How can a small protein grip a surface where water-shunning side chains lie among polar groups? It has to cover the former without stranding the latter away from water or a hydrogen-bond partner. The surface here belongs to a peptidylprolyl isomerase from Oceanospirillaceae, and the binder is an 85-residue minibinder.

Target sequence: MSTIALHHILLKSPLLADDVMKELSLGADFGEMAAEYSACPSAKHQGFAGYHHSDQLPANLLEALYSHEQDSPYCGPVKTGFGFHIIKVVDKPERPMLVDE

Starting binder: SERERKRRLRRFFRELLEEIFRDAGVSEEEIEMVLDLFANIDEEEFSAKSTLQWLNFLGFPGAARAFRRNRPSFRRRWRAFLRSQ

Predicted complex (target, then binder):
């Protein structure tokens, strides 16, 4: 388990989340998109949501991060009761490996 | 009805958080933002653990600190409410 720096953009609309994901894929700055569109207080900090130990993260966000493919810098949109999250993946957490015998 | 039950659960959850935050002196701006974001969460997210995880992740340090300090009281009052339903 590790401490990771997390950045995210929280969006209340799935259509807006898709639009923001598209802009990011075309090279838009993550921090500027967060400042302009995010419904979360981290918008004031370019989407920086602080440092979190992986076991302190909400489960559905953590699972999305574990399942995220390495070749994309952005994970999401991830739907939660709060809306749709786009997460900037700088330090991807490793899924614990179990070995059955 | 199940719809009415969910409304009662969300209302009590909101009132309990609001009381905790106000008593601890969390700013009204932070309280409003928290209550707005938490307005439509699912029952699984009413737990003390989930509440604290989301307060920290969403960037509400004052509310998170207040909630953490009152976690045992939150659990007792939440459980008592559930029994009365």
């Amino acid at each position: 388990m590790s401490t990771i720096a997390l950045h995210h953009i929280l969006l209340k609309s799935p259509l807006l989340a898709d639009d923001v994901m598209k802009e990011l894929s075309l090279g838009a700055d993550f921090g500027e998109m967060a400042a302009e569109y995010s419904a979360c207080p981290s918008a004031k900090h370019q989407g920086f949501a602080g440092y979190h130990h992986s076991d302190q993260l909400p489960a559905n966000l953590l699972e999305a991060l574990y399942s995220h493919e390495q070749d994309s810098p952005y994970c999401g949109p991830v739907k939660t009761g709060f809306g749709f999250h786009i997460i900037k993946v700088v330090d991807k957490p490793e899924r614990p490996m179990l070995v059955d015998e | 009805s199940e719809r009415e039950r969910k409304r009662r659960l969300r209302r009590f959850f909101r009132e309990l958080l609001e009381e905790i935050f106000r008593d601890a002196g969390v700013s009204e701006e932070e309280i409003e933002m928290v209550l707005d974001l938490f307005a439509n969460i699912d029952e699984e997210e009413f737990s003390a653990k989930s509440t604290l995880q989301w307060l920290n992740f969403l960037g509400f340090p004052g509310a998170a600190r207040a909630f953490r300090r009152n976690r045992p009281s939150f659990r007792r009052r939440w459980r008592a409410f559930l029994r009365s339903q």

All structures and binding effects here come from computation, not experiment. Each variant makes replacements in the working design, the best binder so far, which is initially the starting sequence.

Binder L37 touches target L10, binder F38 meets target F82, and binder L58 lies against target C40 and F82. What does L37T/F38H/L58N do?

Prediction: Affinity decreases sharply, and no reliable binding arrangement emerges. The more polar side chains probably suit this nonpolar patch poorly.

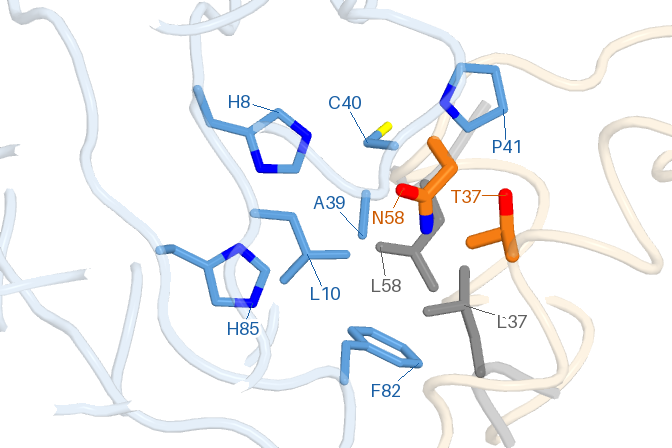
L58N and L37T near target L10, C40 and F82, with old side chains gray, new ones orange and target residues blue. Dashes in these pictures mark polar contacts in a single prediction; the description keeps to bonds found in a majority of the models.

Binder F38 contacts target F82, while in helix 3, W54 spans target P58, L61, T80, F82 and H85, and binder F57 covers target L6, H8, H52, L57 and L61. How does F38M/W54F/F57V fare?

Prediction: A large decrease in affinity follows, with the binder's placement uncertain. All three positions stay hydrophobic, suggesting that size and shape also matter.

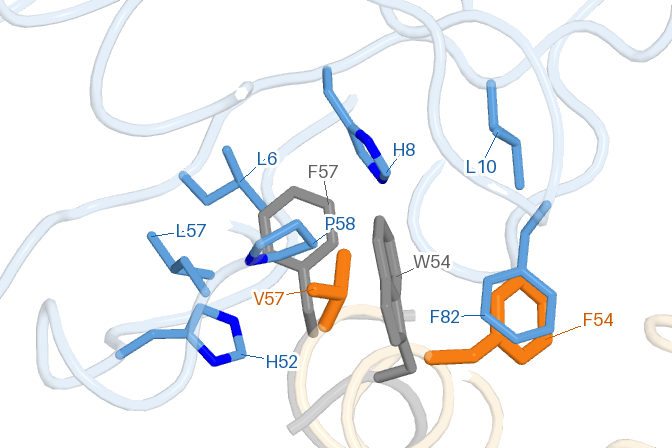
F57V and W54F near target L6, H8, P58 and F82.

Binder W54 and L58 flank target F82, and the binder's loop residue F60 rests on target P41. What follows from W54Y/L58G/F60R?

Prediction: Affinity falls steeply, leaving no dependable model of the complex. Lost nonpolar bulk, a helix loosened by glycine and the added charge could each contribute.

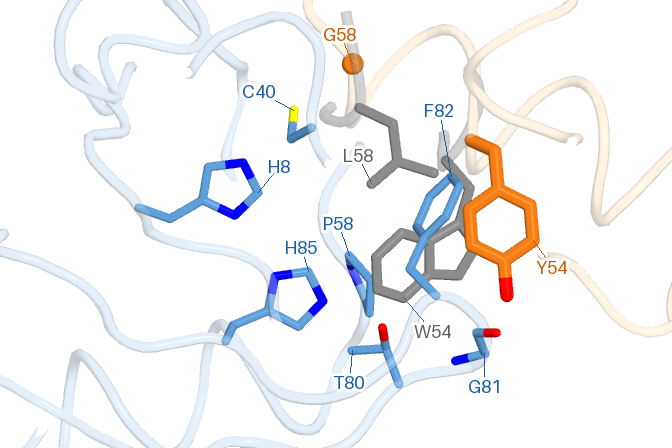
W54Y and L58G near target C40, P58 and F82.

Binder M33, in helix 2, touches target P41. In helix 3, K49 has no lasting contact and Q53 meets target Q56 and P58. What about M33H/K49R/Q53H?

Prediction: Affinity is essentially unchanged, so the working design stays. Binder H33 keeps target P41 and hydrogen-bonds to the target's A39 backbone, but binder H53 only grazes its neighbors and binder W54 loses target L61 and H85. Gains and losses may cancel.

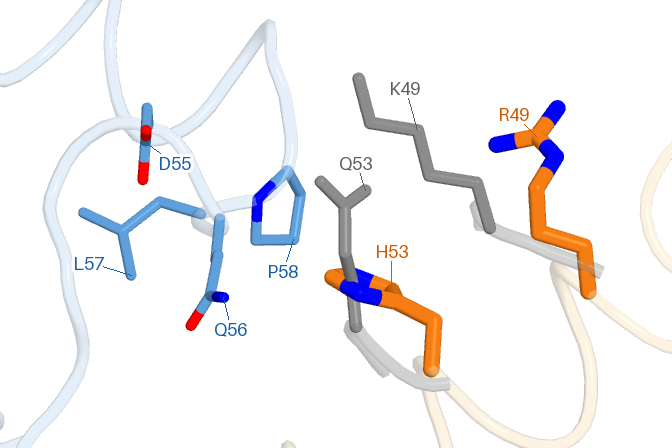
Q53H and K49R, shown with target Q56, L57 and P58.

The binder's loop residue N40 brushes target G81, its Q53 meets target Q56 and P58, and its L58 touches target C40 and F82. What comes of N40H/Q53Y/L58K?

Prediction: Affinity decreases greatly, and the contacts cannot be assigned with confidence. Placing a charged lysine against a nonpolar patch is one plausible cause.

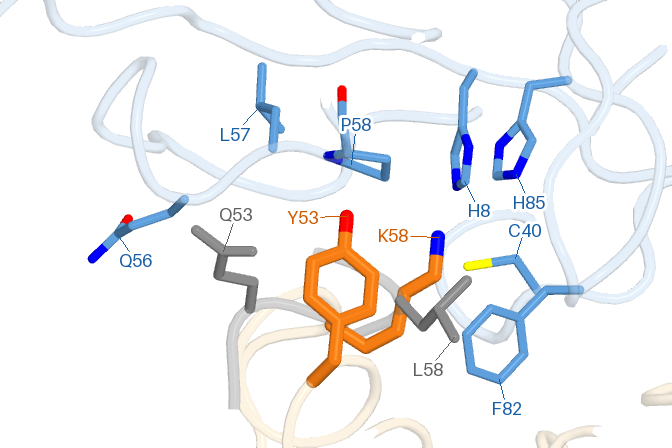
L58K and Q53Y near target C40, Q56, P58 and F82.

Binder M33 sits on target P41, while binder W54 and L58 both reach target F82. How does M33W/W54I/L58F compare?

Prediction: Affinity is far lower, with no trustworthy bound structure. Isoleucine may be unable to stand in for tryptophan's broad ring, though the replacements cannot be judged separately.

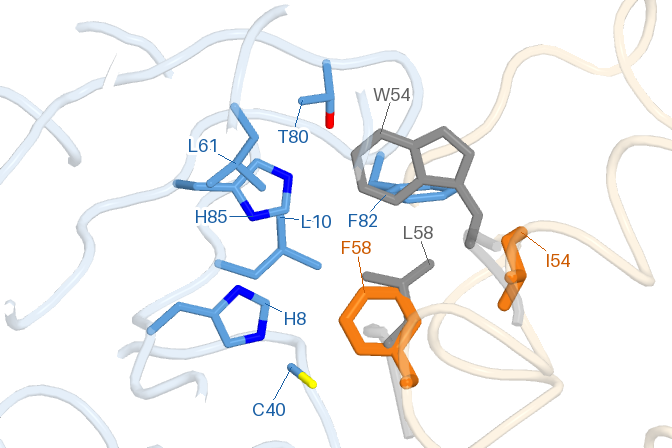
L58F and W54I near target L10, C40, L61 and F82.

Binder F38 and L58 share target F82, and binder F57 lies among target leucines and histidines. What does F38M/F57Y/L58F change?

Prediction: Affinity decreases, and the binding geometry is uncertain. Losing the ring at binder position 38 or burying a hydroxyl at 57 might be responsible.

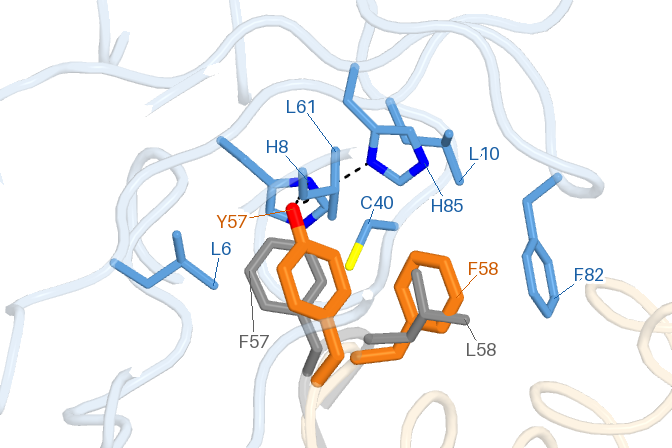
F57Y and L58F near target L6, H8, L10 and F82.

The binder's loop residue I41 touches target F82, its L58 meets target C40 and F82, and its P61, in helix 4, has no stable contact. What happens with I41L/L58F/P61H?

Prediction: Affinity increases, and this becomes the working design. Binder F58 additionally reaches target L10, and binder L41 adds target G81, whose backbone now hydrogen-bonds to binder E45. Contacts from binder M33 to target P41, Q53 to target Q56 and F57 to target H52 lapse. The ring at 58 may fill its space better, although it did not rescue the earlier combinations.

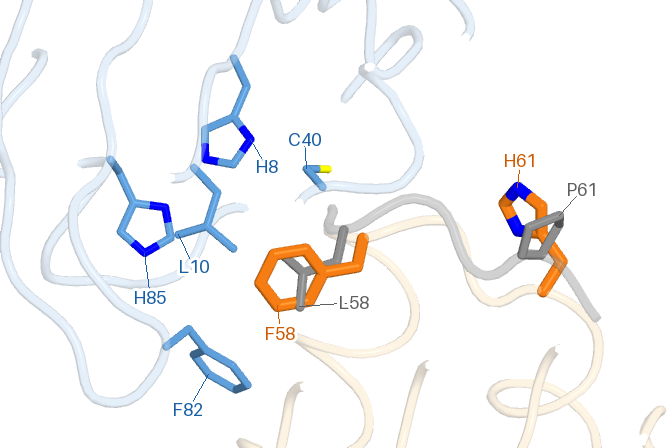
L58F and P61H, shown with target L10, C40 and F82.

Binder Q53 now touches target P58 and hydrogen-bonds to the target's L57 backbone, while binder M33 and G62 lack steady partners. What does M33H/Q53A/G62D bring?

Prediction: Affinity decreases. Binder H33 engages target A39 and P41, and binder F58 adds target H85, but binder A53 loses touch. Removing glutamine's contacts may outweigh the gains, though G62D could also matter.

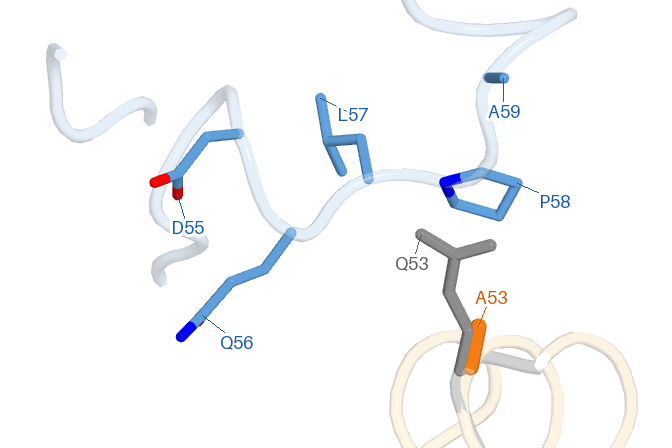
Q53A near target Q56, L57 and P58.

Binder F38 leans on target F82, binder N56 skims target H52, and binder M33 has no regular partner. Where does M33H/F38A/N56R lead?

Prediction: Affinity drops. The binder shifts, with its A38 and R56 out of contact and its H33 just brushing target K44. Binder D42 gains a salt bridge to target K79, but binder E45 loses its hydrogen bond. Uncovering target F82 may unsettle the fit.

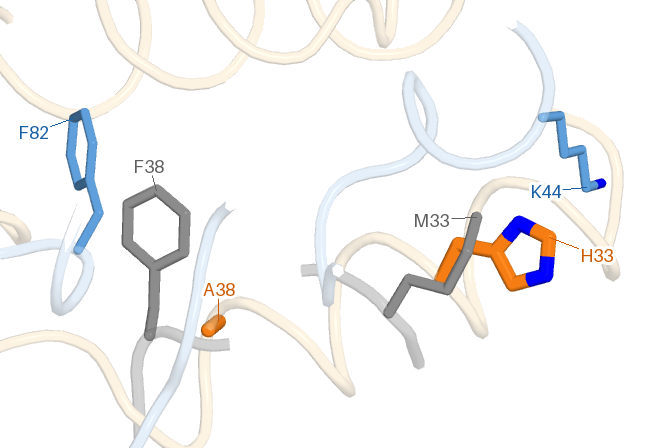
F38A and M33H near target K44 and F82.

Binder L41 covers target G81 and F82, binder F58 meets target L10, C40 and F82, and binder M33 remains unengaged. How does M33H/L41V/F58L perform?

Prediction: Affinity decreases. Binder H33 bonds to target A39 and binder V41 keeps leucine's partners, but binder L58 retains only target F82, and the binder's E45 hydrogen bond disappears. The smaller side chains probably fit less snugly.

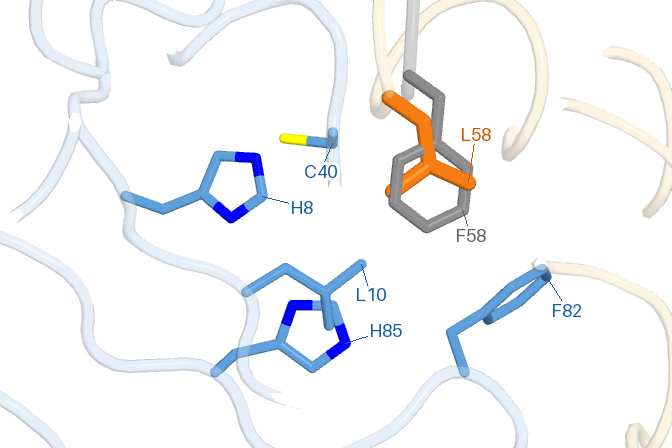
F58L near target L10, C40 and F82.

Binder F13, in helix 1, makes no consistent contact, whereas binder L41 and F58 both adjoin target F82. What results from F13Y/L41V/F58L?

Prediction: Affinity is lower. Binder Y13 stays unengaged, and binder V41 and L58 touch only target F82. A new salt bridge from binder D36 to target K12 apparently cannot offset thinner packing and the lost E45 hydrogen bond.

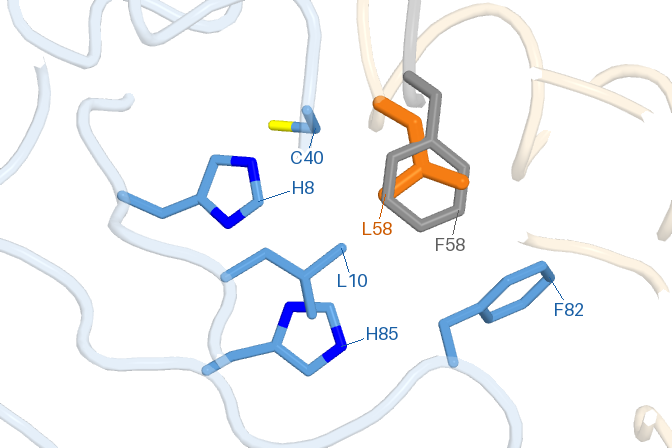
F58L beside target H8, L10, C40 and F82.

Binder E15, in helix 1, has no firm contact, binder Q53 engages target L57 and P58, and binder F58 spans target L10, C40 and F82. What about E15R/Q53A/F58L?

Prediction: A decrease in affinity results. Binder R15 finds no partner, A53 keeps only target P58, and binder L58 only target F82. With binder L41 intact, this adds support for phenylalanine at 58, though Q53A may share the cost.

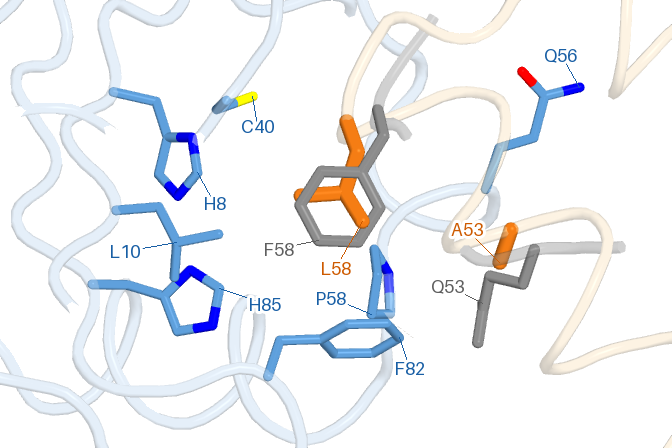
F58L and Q53A near target L10, C40, P58 and F82.

Binder L37 grazes target L10, K12 and F82, binder E45 bonds to target G81, and binder F57 nestles among target L6, H8, L57, P58 and L61. What does L37F/E45Q/F57Y do?

Prediction: Affinity decreases sharply. Binder F37 contacts target L10, P41 and F82, and binder Y57 adds a hydrogen bond to target H8, while binder Q45 loses the backbone bond. These contacts hardly explain so large a drop, though burying tyrosine's hydroxyl might be costly.

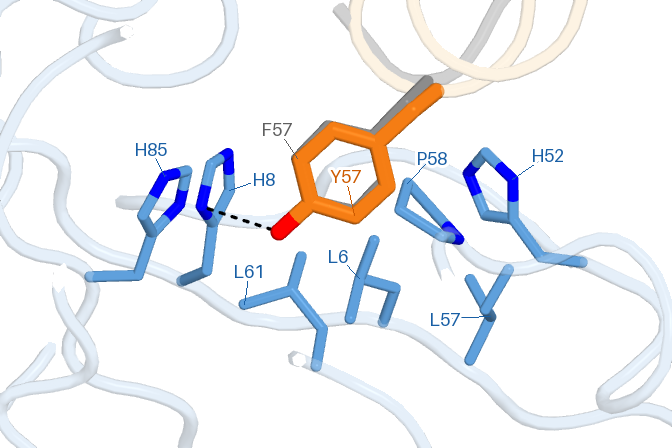
F57Y among target L6, H8, L57, P58 and L61.

Binder Q53, W54 and F57 surround target P58, with W54 also reaching target L61, T80, F82 and H85. How does Q53L/W54G/F57M turn out?

Prediction: Affinity declines. Binder L53 touches target Q56 and L57 without a hydrogen bond, binder M57 trades target H8 and L61 for F82 and H85, and binder G54 scarcely reaches target F82. The gap left by tryptophan is a likely contributor.

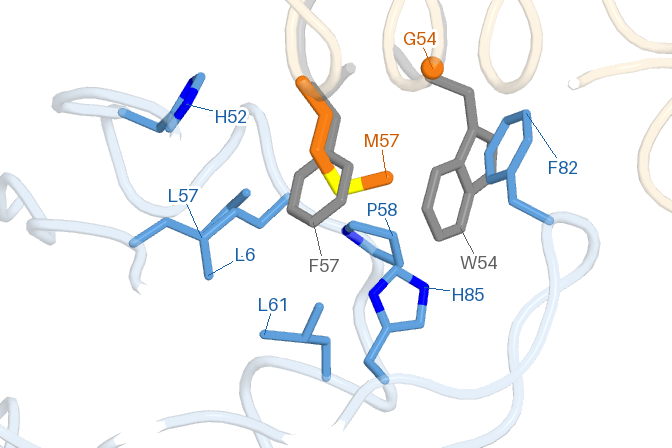
F57M and W54G near target L6, P58, F82 and H85.

In binder helix 2, M33 and V34 have no persistent contacts, and F38 rests on target F82. What follows from M33H/V34F/F38A?

Prediction: Affinity increases, and all three replacements join the working design. Binder F34 and A38 both touch target F82, while binder H33 engages target A39 and P41. Binder L37 settles against target L10 and A39, its backbone hydrogen-bonding to target K12. Since M33H/F38A lost ground alongside N56R, the new ring at 34 plausibly takes over from the one removed a helical turn away.

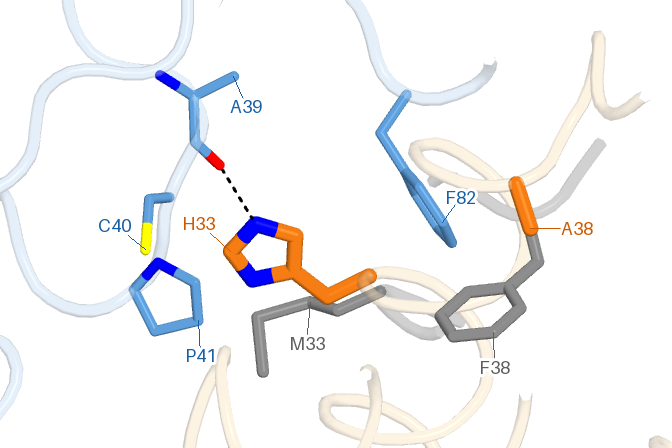
M33H and F38A near target A39, P41 and F82.

Binder A38 touches target F82, binder L41 meets target G81 and F82, and binder F58 covers target L10, C40 and F82. What happens with A38F/L41V/F58L?

Prediction: Affinity decreases. All three new side chains reach target F82, but binder L58 misses target L10, and binder L37 and E45 lose their hydrogen bonds. Rings at both binder positions 34 and 38 may crowd each other while 58 is underfilled.

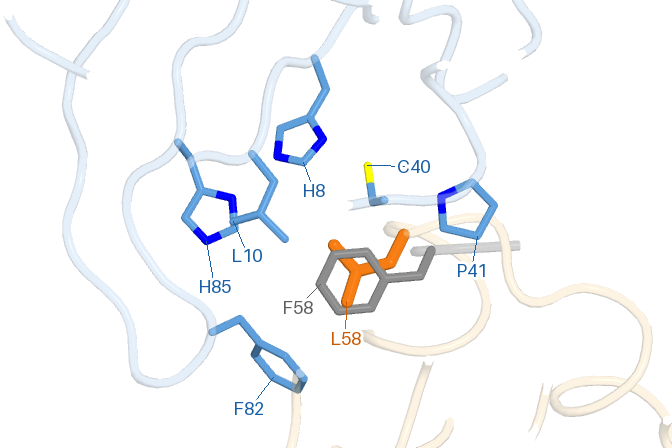
F58L near target L10, C40, P41 and F82.

The best design overall combines I41L/L58F/P61H with M33H/V34F/F38A, and its predicted affinity is far above the starting binder's.

Final binder: SERERKRRLRRFFRELLEEIFRDAGVSEEEIEHFLDLAANLDEEEFSAKSTLQWLNFFGFHGAARAFRRNRPSFRRRWRAFLRSQ

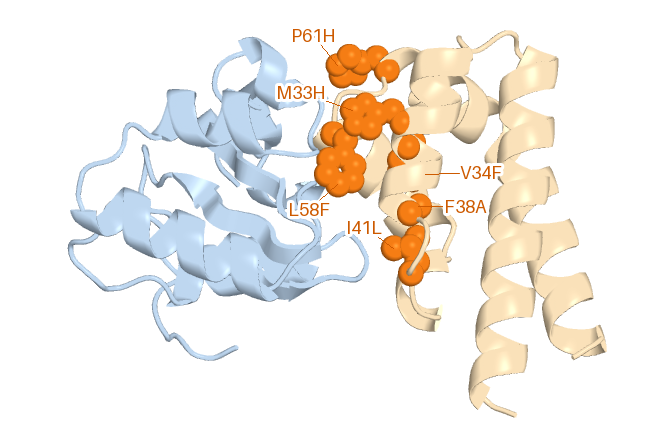
The final complex, with the target pale blue, the binder pale orange and side chains that differ from the start as orange spheres.

The predictions favor an aromatic face on binder helix 3: tryptophan at 54 between target P58 and F82, phenylalanine at 57 against target L6, H8, L57 and L61, and phenylalanine at 58 over target L10, C40 and F82. On helix 2, they favor a ring at 34 paired with a small residue at 38 beside target F82, and leucine at 37 against target L10.

Around this core, binder L41 and F60 supply nonpolar cover for target F82 and P41 respectively, while binder H33 and E45 hydrogen-bond to the target's backbone. Because replacements always come in groups, each individual preference is an inference.

The predictions disfavor combinations that shrink binder W54, shrink or hydroxylate F57, put a small or polar residue at 58, trim Q53 to alanine, or remove the ring at 38 without supplying one nearby. An extra hydrogen bond or salt bridge is not expected to make up for a poorer nonpolar fit.